Editing a nanobody against the nickel metallochaperone HypA

The target is the hydrogenase maturation nickel metallochaperone HypA from the Parcubacteria group: MHDLHAADLILKLVLSKANENKLLAVKKIVLELGSVIEHGAAINPDNLAFNIKLLARSTPARNAEIVIKPAAGNSWKLAEIEGD

The starting nanobody, numbered sequentially like the target, is: QVQLQESGGGLVAAGGSLRLSCAASGNTSSIIETGWYRQAPGKERELVASILSGGGTSYADSVKGRFTISRDNAKNTVYLAMASLKPEDTAVYYCAAQVSVQRGSRRVISLTFPYWGQGTQVTVSS

This is the structural model for those sequences.
């Protein structure tokens, strides 16, 4: 999968922020995605969301809704997490 | 909504000290992290220090050992004590706050800092 590296970095950041804020479960993740290039191609938002969900299956984020918004620039940004 | 007001900036000789204050008003119980940022002319804004509502602190490498961030909860004020100041510390200093909000039974954590003060100038002369 072309997006596994980005998905791994995003999930690690989500879990770190959840732990800092004492969230026991992450129910929503909001990302802003620019033109991020992996393996010579721009990351597809649907593939990124699929890979995050796959990696999250054994974590507190396993049932999180993932919302990806388009953004300018060449990077991704974690905008928001929601949980309890 | 949260409002932030910085104070305590000014002109100081190299080797000197200043203490900046960031007074918060409005929905201050929603604040989960307060940070001090600085921006020198022609440079990008950089994080200097931050303090979590639970008390954990973080510092940029360039200020470790010289700057101390602290909080007075009774006054809703975060301080940046700056010692051993260098000309390179000259900048506009901004405080910023990150908040959580309750949405039903859930908390929403923004990873951006939506609230900023107007800034206070610190000038260190050699």
């Amino acid at each position: 999968m072309h997006d596994l590296h980005a998905a791994d970095l995003i999930l690690k950041l989500v879990l770190s922020k959840a732990n800092e804020n004492k969230l026991l479960a992450v129910k929503k993740i909001v990302l802003e995605l620019g033109s991020v290039i992996e393996h010579g191609a721009a990351i597809n938002p649907d593939n990124l969301a699929f890979n995050i969900k796959l990696l999250a299956r054994s974590t507190p984020a396993r049932n999180a809704e993932i919302v990806i918004k388009p953004a300018a620039g060449n990077s991704w940004k974690l905008a928001e997490i929601e949980g309890d | 909504q949260v409002q932030l007001q910085e104070s305590g900036g000014g002109l100081v000789a190299a080797g000197g000290s200043l203490r900046l204050s960031c007074a918060a008003s409005g929905n201050t119980s929603s604040i989960i992290e307060t940070g001090w940022y600085r921006q020198a002319p022609g440079k990008e804004r950089e994080l200097v220090a931050s303090i979590l509502s639970g008390g954990g602190t973080s510092y940029a490498d360039s200020v470790k050992g010289r700057f101390t961030i602290s909080r007075d909860n009774a006054k809703n004020t975060v301080y940046l004590a700056m010692a051993s100041l260098k000309p390179e510390d000259t900048a506009v200093y901004y405080c910023a706050a990150q908040v959580s909000v309750q949405r039903g039974s859930r908390r929403v954590i923004s990873l951006t800092f939506p609230y900023w003060g107007q800034g206070t100038q610190v000038t260190v002369s050699s």

Every structure and binding outcome here is predicted from a model, not measured.

The first design combines E33S in CDR1 with S105F, R106H and I109Y in CDR3. Beforehand, E33 and S105 graze the target's K17 and D84, respectively. R106 forms a salt bridge with target E82, and I109 lies against N21 and I81, hydrogen-bonding to I81 backbone to backbone. The variant's predicted affinity decreases sharply. It cannot be placed reliably on the target; losing a positive charge and crowding position 109 are both plausible causes.

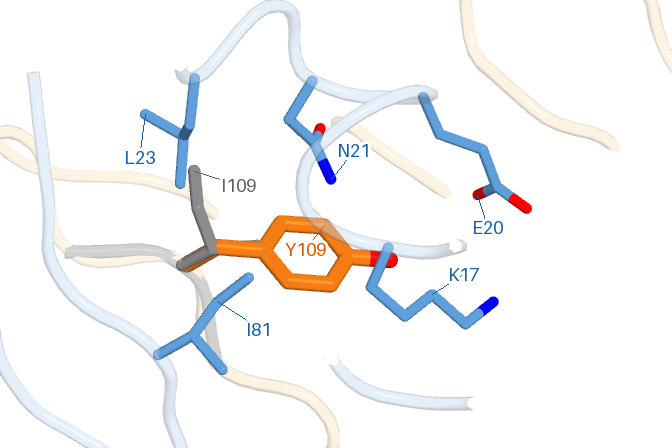
I109Y is shown with target K17, E20, N21, L23 and I81, with the old side chain gray, the new one orange and target residues blue. Only one of the repeated predictions is pictured each time, with dashes for its possible hydrogen bonds; a bond that most other predictions lack is treated as absent in the text.

The next design applies G54S in CDR2, S105G and S110H to the starting sequence. G54 has no regular partner, while S105 and S110 brush the target's D84 and A79, respectively. As a result of these edits, predicted affinity is lost. The binding arrangement becomes uncertain, which such faint original contacts do not explain.

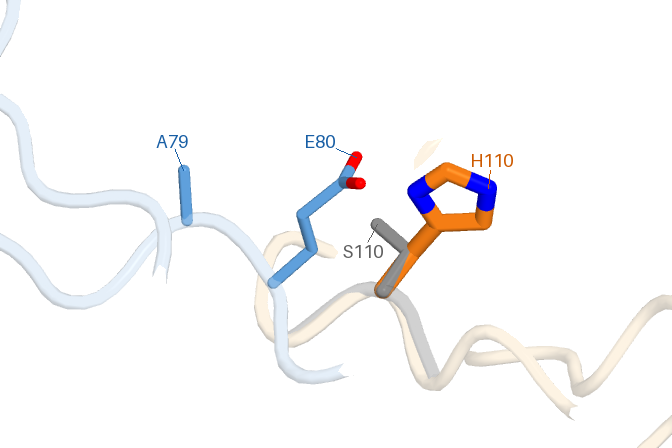
S110H is shown with target A79 and E80.

Next come L52K in CDR2, and Q98K and T112L in CDR3. Of the old residues, only T112 regularly reaches the target, lightly touching K77 and A79. The variant is predicted to bind more strongly and becomes the running best. K52 forms a salt bridge with the target's helical E20, despite the like charge of nearby K17. L112 rests against K77 and A79, L111 gains contact with I81, and K98 finds no partner. The new charge pair and fuller nonpolar contact may both contribute.

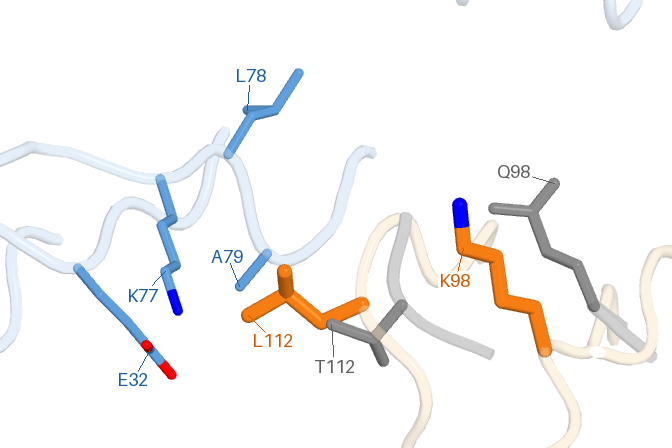
T112L and Q98K are shown with target E32, K77, L78 and A79.

On this background, the next design makes S105G, S110T and L111I. The serines skim the target, whereas L111 nestles against its K17 and the strand from L78 to I81, with a backbone hydrogen bond to A79. The variant is dropped, as its predicted binding is worse. I111 keeps that bond but loses I81, and binder R106 and V108 lose target G83 and E80, respectively. Isoleucine branches closer to the backbone than leucine and may fit less well.

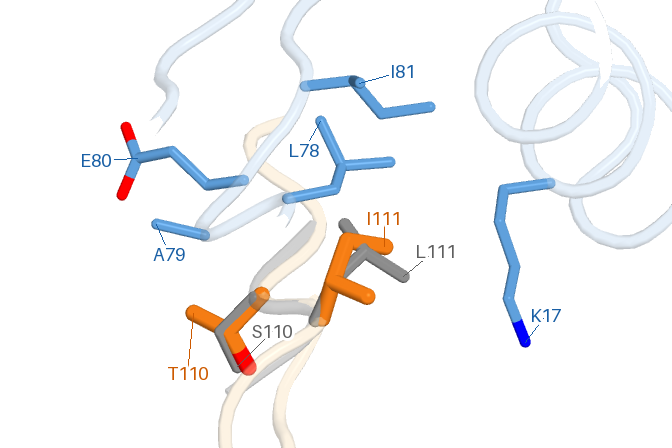
L111I and S110T are shown with target K17 and L78 through I81.

Another design combines R103Q, S105Y, S110D and L111N. R103 forms a salt bridge with target E82, the serines make glancing contacts, and L111 sits between helix and strand. The predicted effect on binding is strongly negative. No dependable complex emerges. Removing a positive charge, adding an acid near target E80 and making position 111 polar could each be costly.

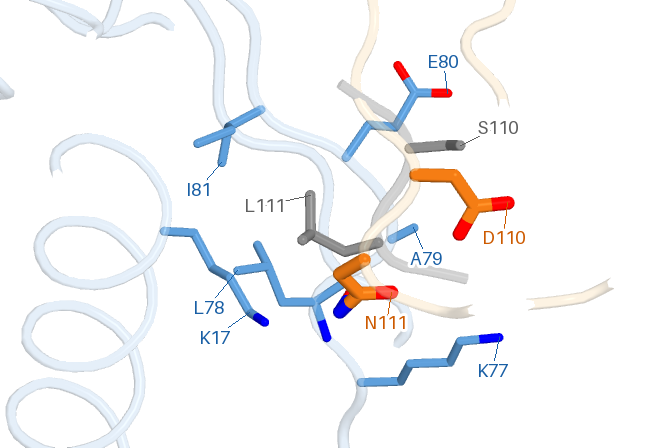
L111N and S110D are shown with target K17 and K77 through I81.

R107Y, V108K, I109W and L111F alter the middle of the contacting CDR3 stretch. R107 lies against target L23 and hydrogen-bonds to the backbones of N21, K22 and G83. V108 touches E80 and E82, while I109 and L111 both meet I81. Predicted engagement with the target fades markedly. The model finds no convincing placement, perhaps because the aromatic rings disrupt the close approach that backbone pairing needs.

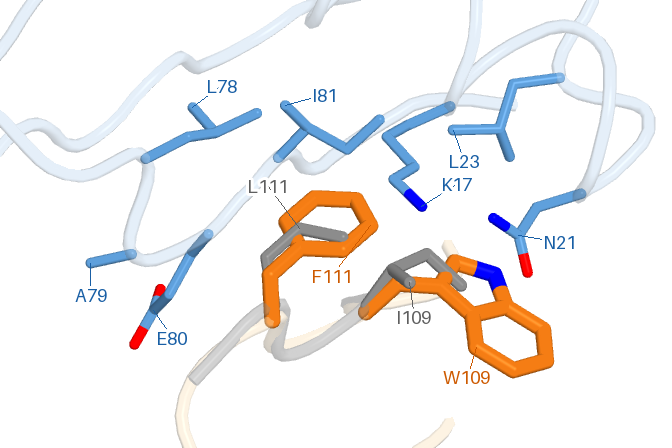
L111F and I109W are shown with target K17, N21, L23 and L78 through I81.

The next design pairs G54S and S110H with V101T and Q102M in CDR3. Only S110 has a regular contact, a slight one with target A79. The variant's predicted affinity increases, and all these edits enter the running best. H110 brushes A79 and E80, and K52 settles against E20, although L111 loses side-chain contact with A79 and binder E33 and K98 approach like charges. The contacts give no clear explanation. G54S and S110H appeared in a weaker design earlier, so their effect may depend on the accompanying residues.

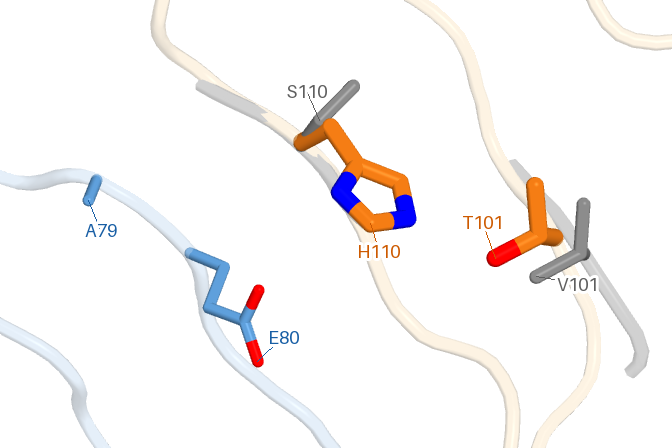
S110H and V101T are shown with target A79 and E80.

S30I in CDR1 is then tried with L111T. S30 has no lasting contact, while L111 touches the target's K17, L78, E80 and I81. With these edits, predicted affinity is lost. I30 remains unengaged, and T111 adds hydrogen bonds to the backbones of L78 and A79 but gives up E80 and I81. The polar bonds apparently do not repay the loss of leucine's nonpolar bulk.

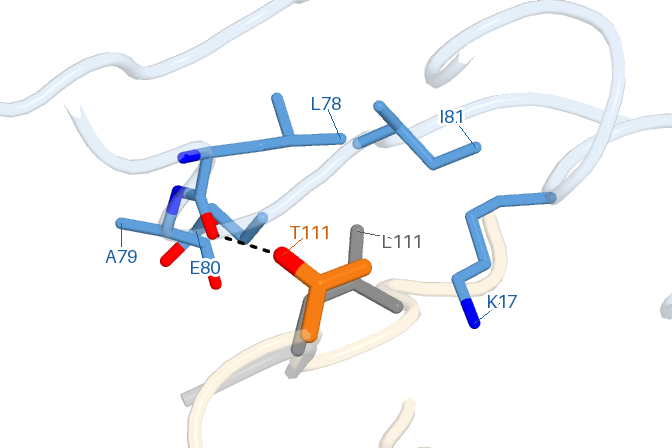
L111T is shown with target K17 and L78 through I81.

K52R and R106Y alter residues that form salt bridges with target E20 and E82, respectively. The variant is predicted to bind less strongly than the running best. R52 preserves its bridge. Y106 spreads across K27, E82, G83 and D84 but cannot pair charges with E82, which is the likelier source of the decline.

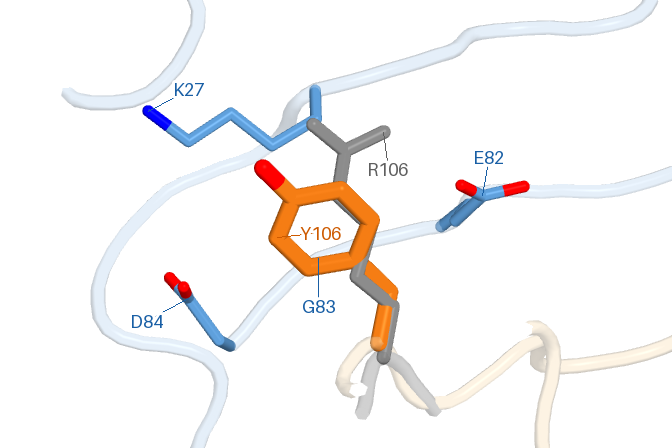
R106Y is shown with target K27, E82, G83 and D84.

The next design carries R106H, R107T, V108T and L112M. The old residues supply a salt bridge to target E82, hydrogen bonds to N21, K22 and G83, and close contacts with E80, K77 and A79. The variant is set aside, with far worse predicted binding. Its position on the target is unresolved. Both arginines' charge and reach are gone, a plausible cost beside this acidic strand.

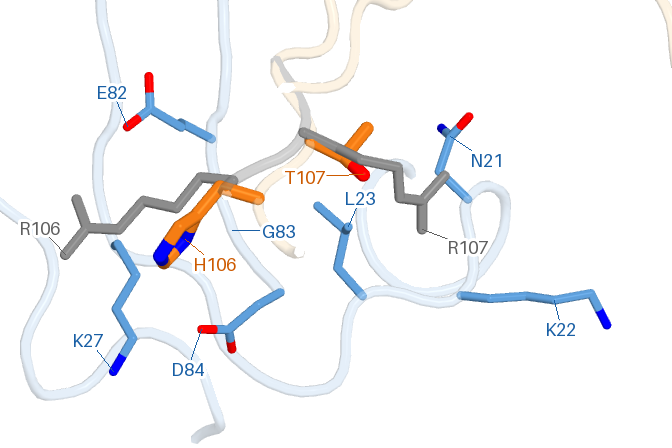
R107T and R106H are shown with target N21, K22, L23, K27, E82, G83 and D84.

S105G and F113Y change CDR3 residues that have no persistent target contact in the running best. The predicted effect on binding is positive, and both are carried forward. Neither new residue gains a partner, and R106 loses target G83. The contacts do not account for the gain; a change in the loop's preferred shape is one possibility.

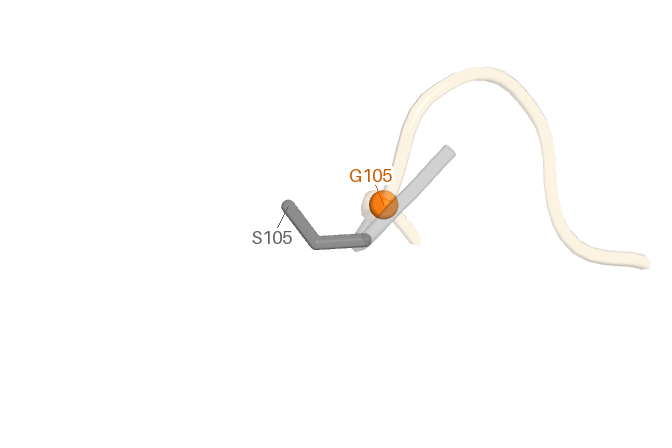
S105G is shown with no target residue close enough to draw.

E33I, R103K and L111Q follow. E33 sits near the like-charged target E20, R103 forms salt bridges with E80 and E82, and L111 touches K17 and L78. Modelled engagement falls steeply. No trustworthy arrangement is found, despite removal of a possible repulsion. Lysine may bridge the acids less well than arginine, and glutamine puts a polar group in leucine's place.

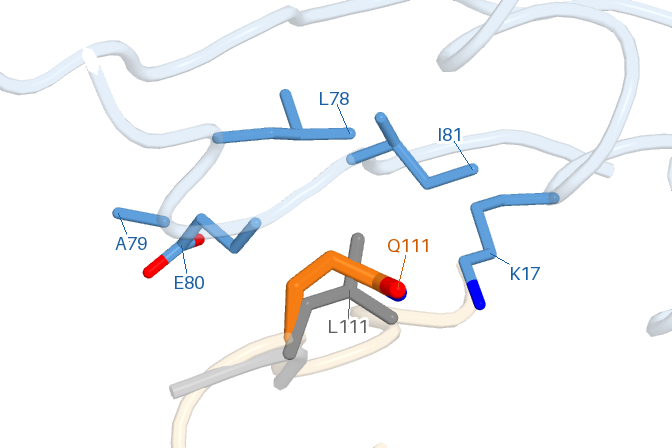
L111Q is shown with target K17 and L78 through I81.

Another design makes G56S in CDR2, M102R and H110D. G56 and M102 lack regular partners, while H110 now hydrogen-bonds to target E80. The variant's predicted affinity decreases greatly. D110 merely grazes A79, L112 loses target E32 and K77, and the other new residues remain unengaged. Aspartate probably suits this position poorly because it replaces a hydrogen bond to E80 with a like charge.

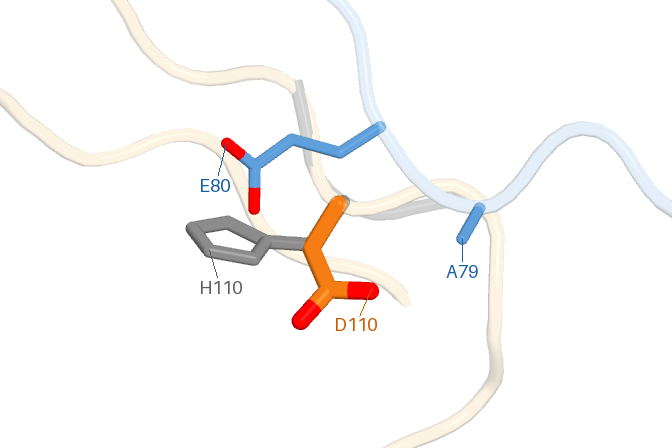
H110D is shown with target A79 and E80.

V108H and L111W enlarge residues that touch the target's E80 and E82, and its K17 and L78, respectively. As a result, much predicted affinity is lost. The complex cannot be modelled with assurance. As with phenylalanine earlier, a ring at 111 may be too bulky, though histidine could share the blame.

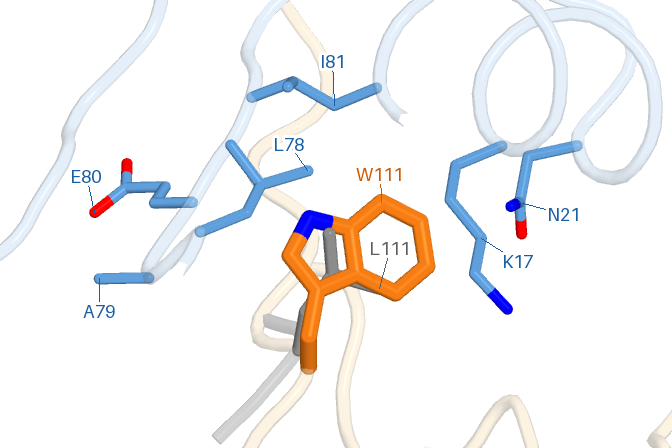
L111W is shown with target K17, N21 and L78 through I81.

The next design combines S30I, G56S, M102Q and L111T. Among the old residues, only L111 consistently meets the target, at K17, L78 and A79. The variant is predicted to bind less strongly than the running best. T111 again adds hydrogen bonds to the strand's backbone, but H110 loses its bond to E80 and L112 loses E32. Threonine may shift how its neighbours sit.

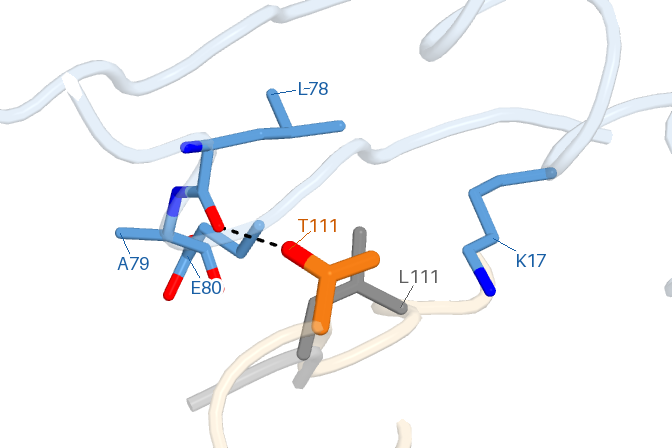
L111T is shown with target K17, L78, A79 and E80.

H110S and L111I replace the hydrogen-bond partner of target E80 and the leucine against K17 and L78. The variant is dropped, since predicted binding is much worse. S110 only skims A79 and E80, and K52 and L112 lose close contact with target E20 and E32, respectively. I111 adds contacts with A79 and E80, and L112 gains a backbone bond to A79, but these apparently cannot offset the losses.

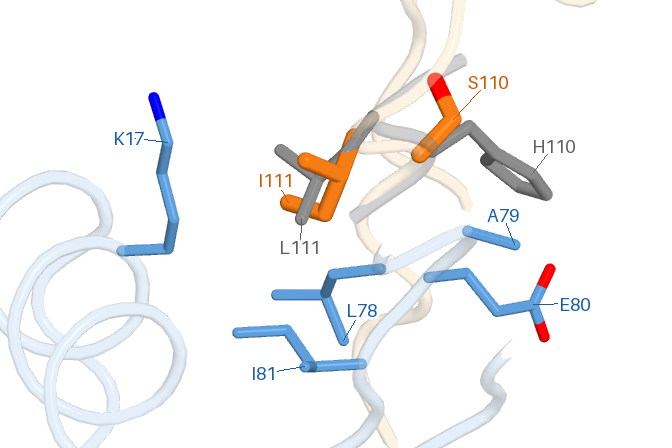
L111I and H110S are shown with target K17 and L78 through I81.

The overall best design carries L52K, G54S, Q98K, V101T, Q102M, S105G, S110H, T112L and F113Y. It has a confidently modelled interface and is predicted to bind far better than the start.

Its sequence is: QVQLQESGGGLVAAGGSLRLSCAASGNTSSIIETGWYRQAPGKERELVASIKSSGGTSYADSVKGRFTISRDNAKNTVYLAMASLKPEDTAVYYCAAKVSTMRGGRRVIHLLYPYWGQGTQVTVSS

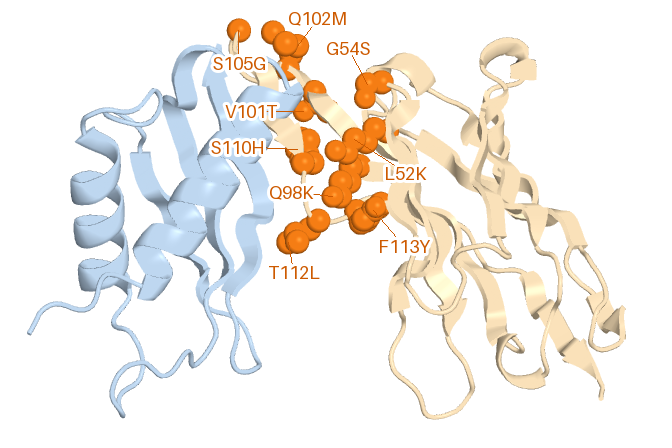
The final complex is shown with the target pale blue, the binder pale orange and the side chains that differ from the start as orange spheres.

The predictions favor a CDR3 that runs along the target's strand from K77 to G83, with binder R107, I109 and L111 pairing backbones with G83, I81 and A79. They favor arginines at 103 and 106 for the acidic E80 and E82, a hydrogen-bonding histidine at 110 for E80, and a positive residue at 52 for E20. Aliphatic side chains at 108, 109, 111 and 112 complete the fit, with leucine at 111 in every leading design. Because edits came in groups, these individual preferences remain inferences. The predictions argue against an acid at 110, aromatic rings at 109 or 111, polar or beta-branched residues at 111, and removing the arginines at 103, 106 or 107.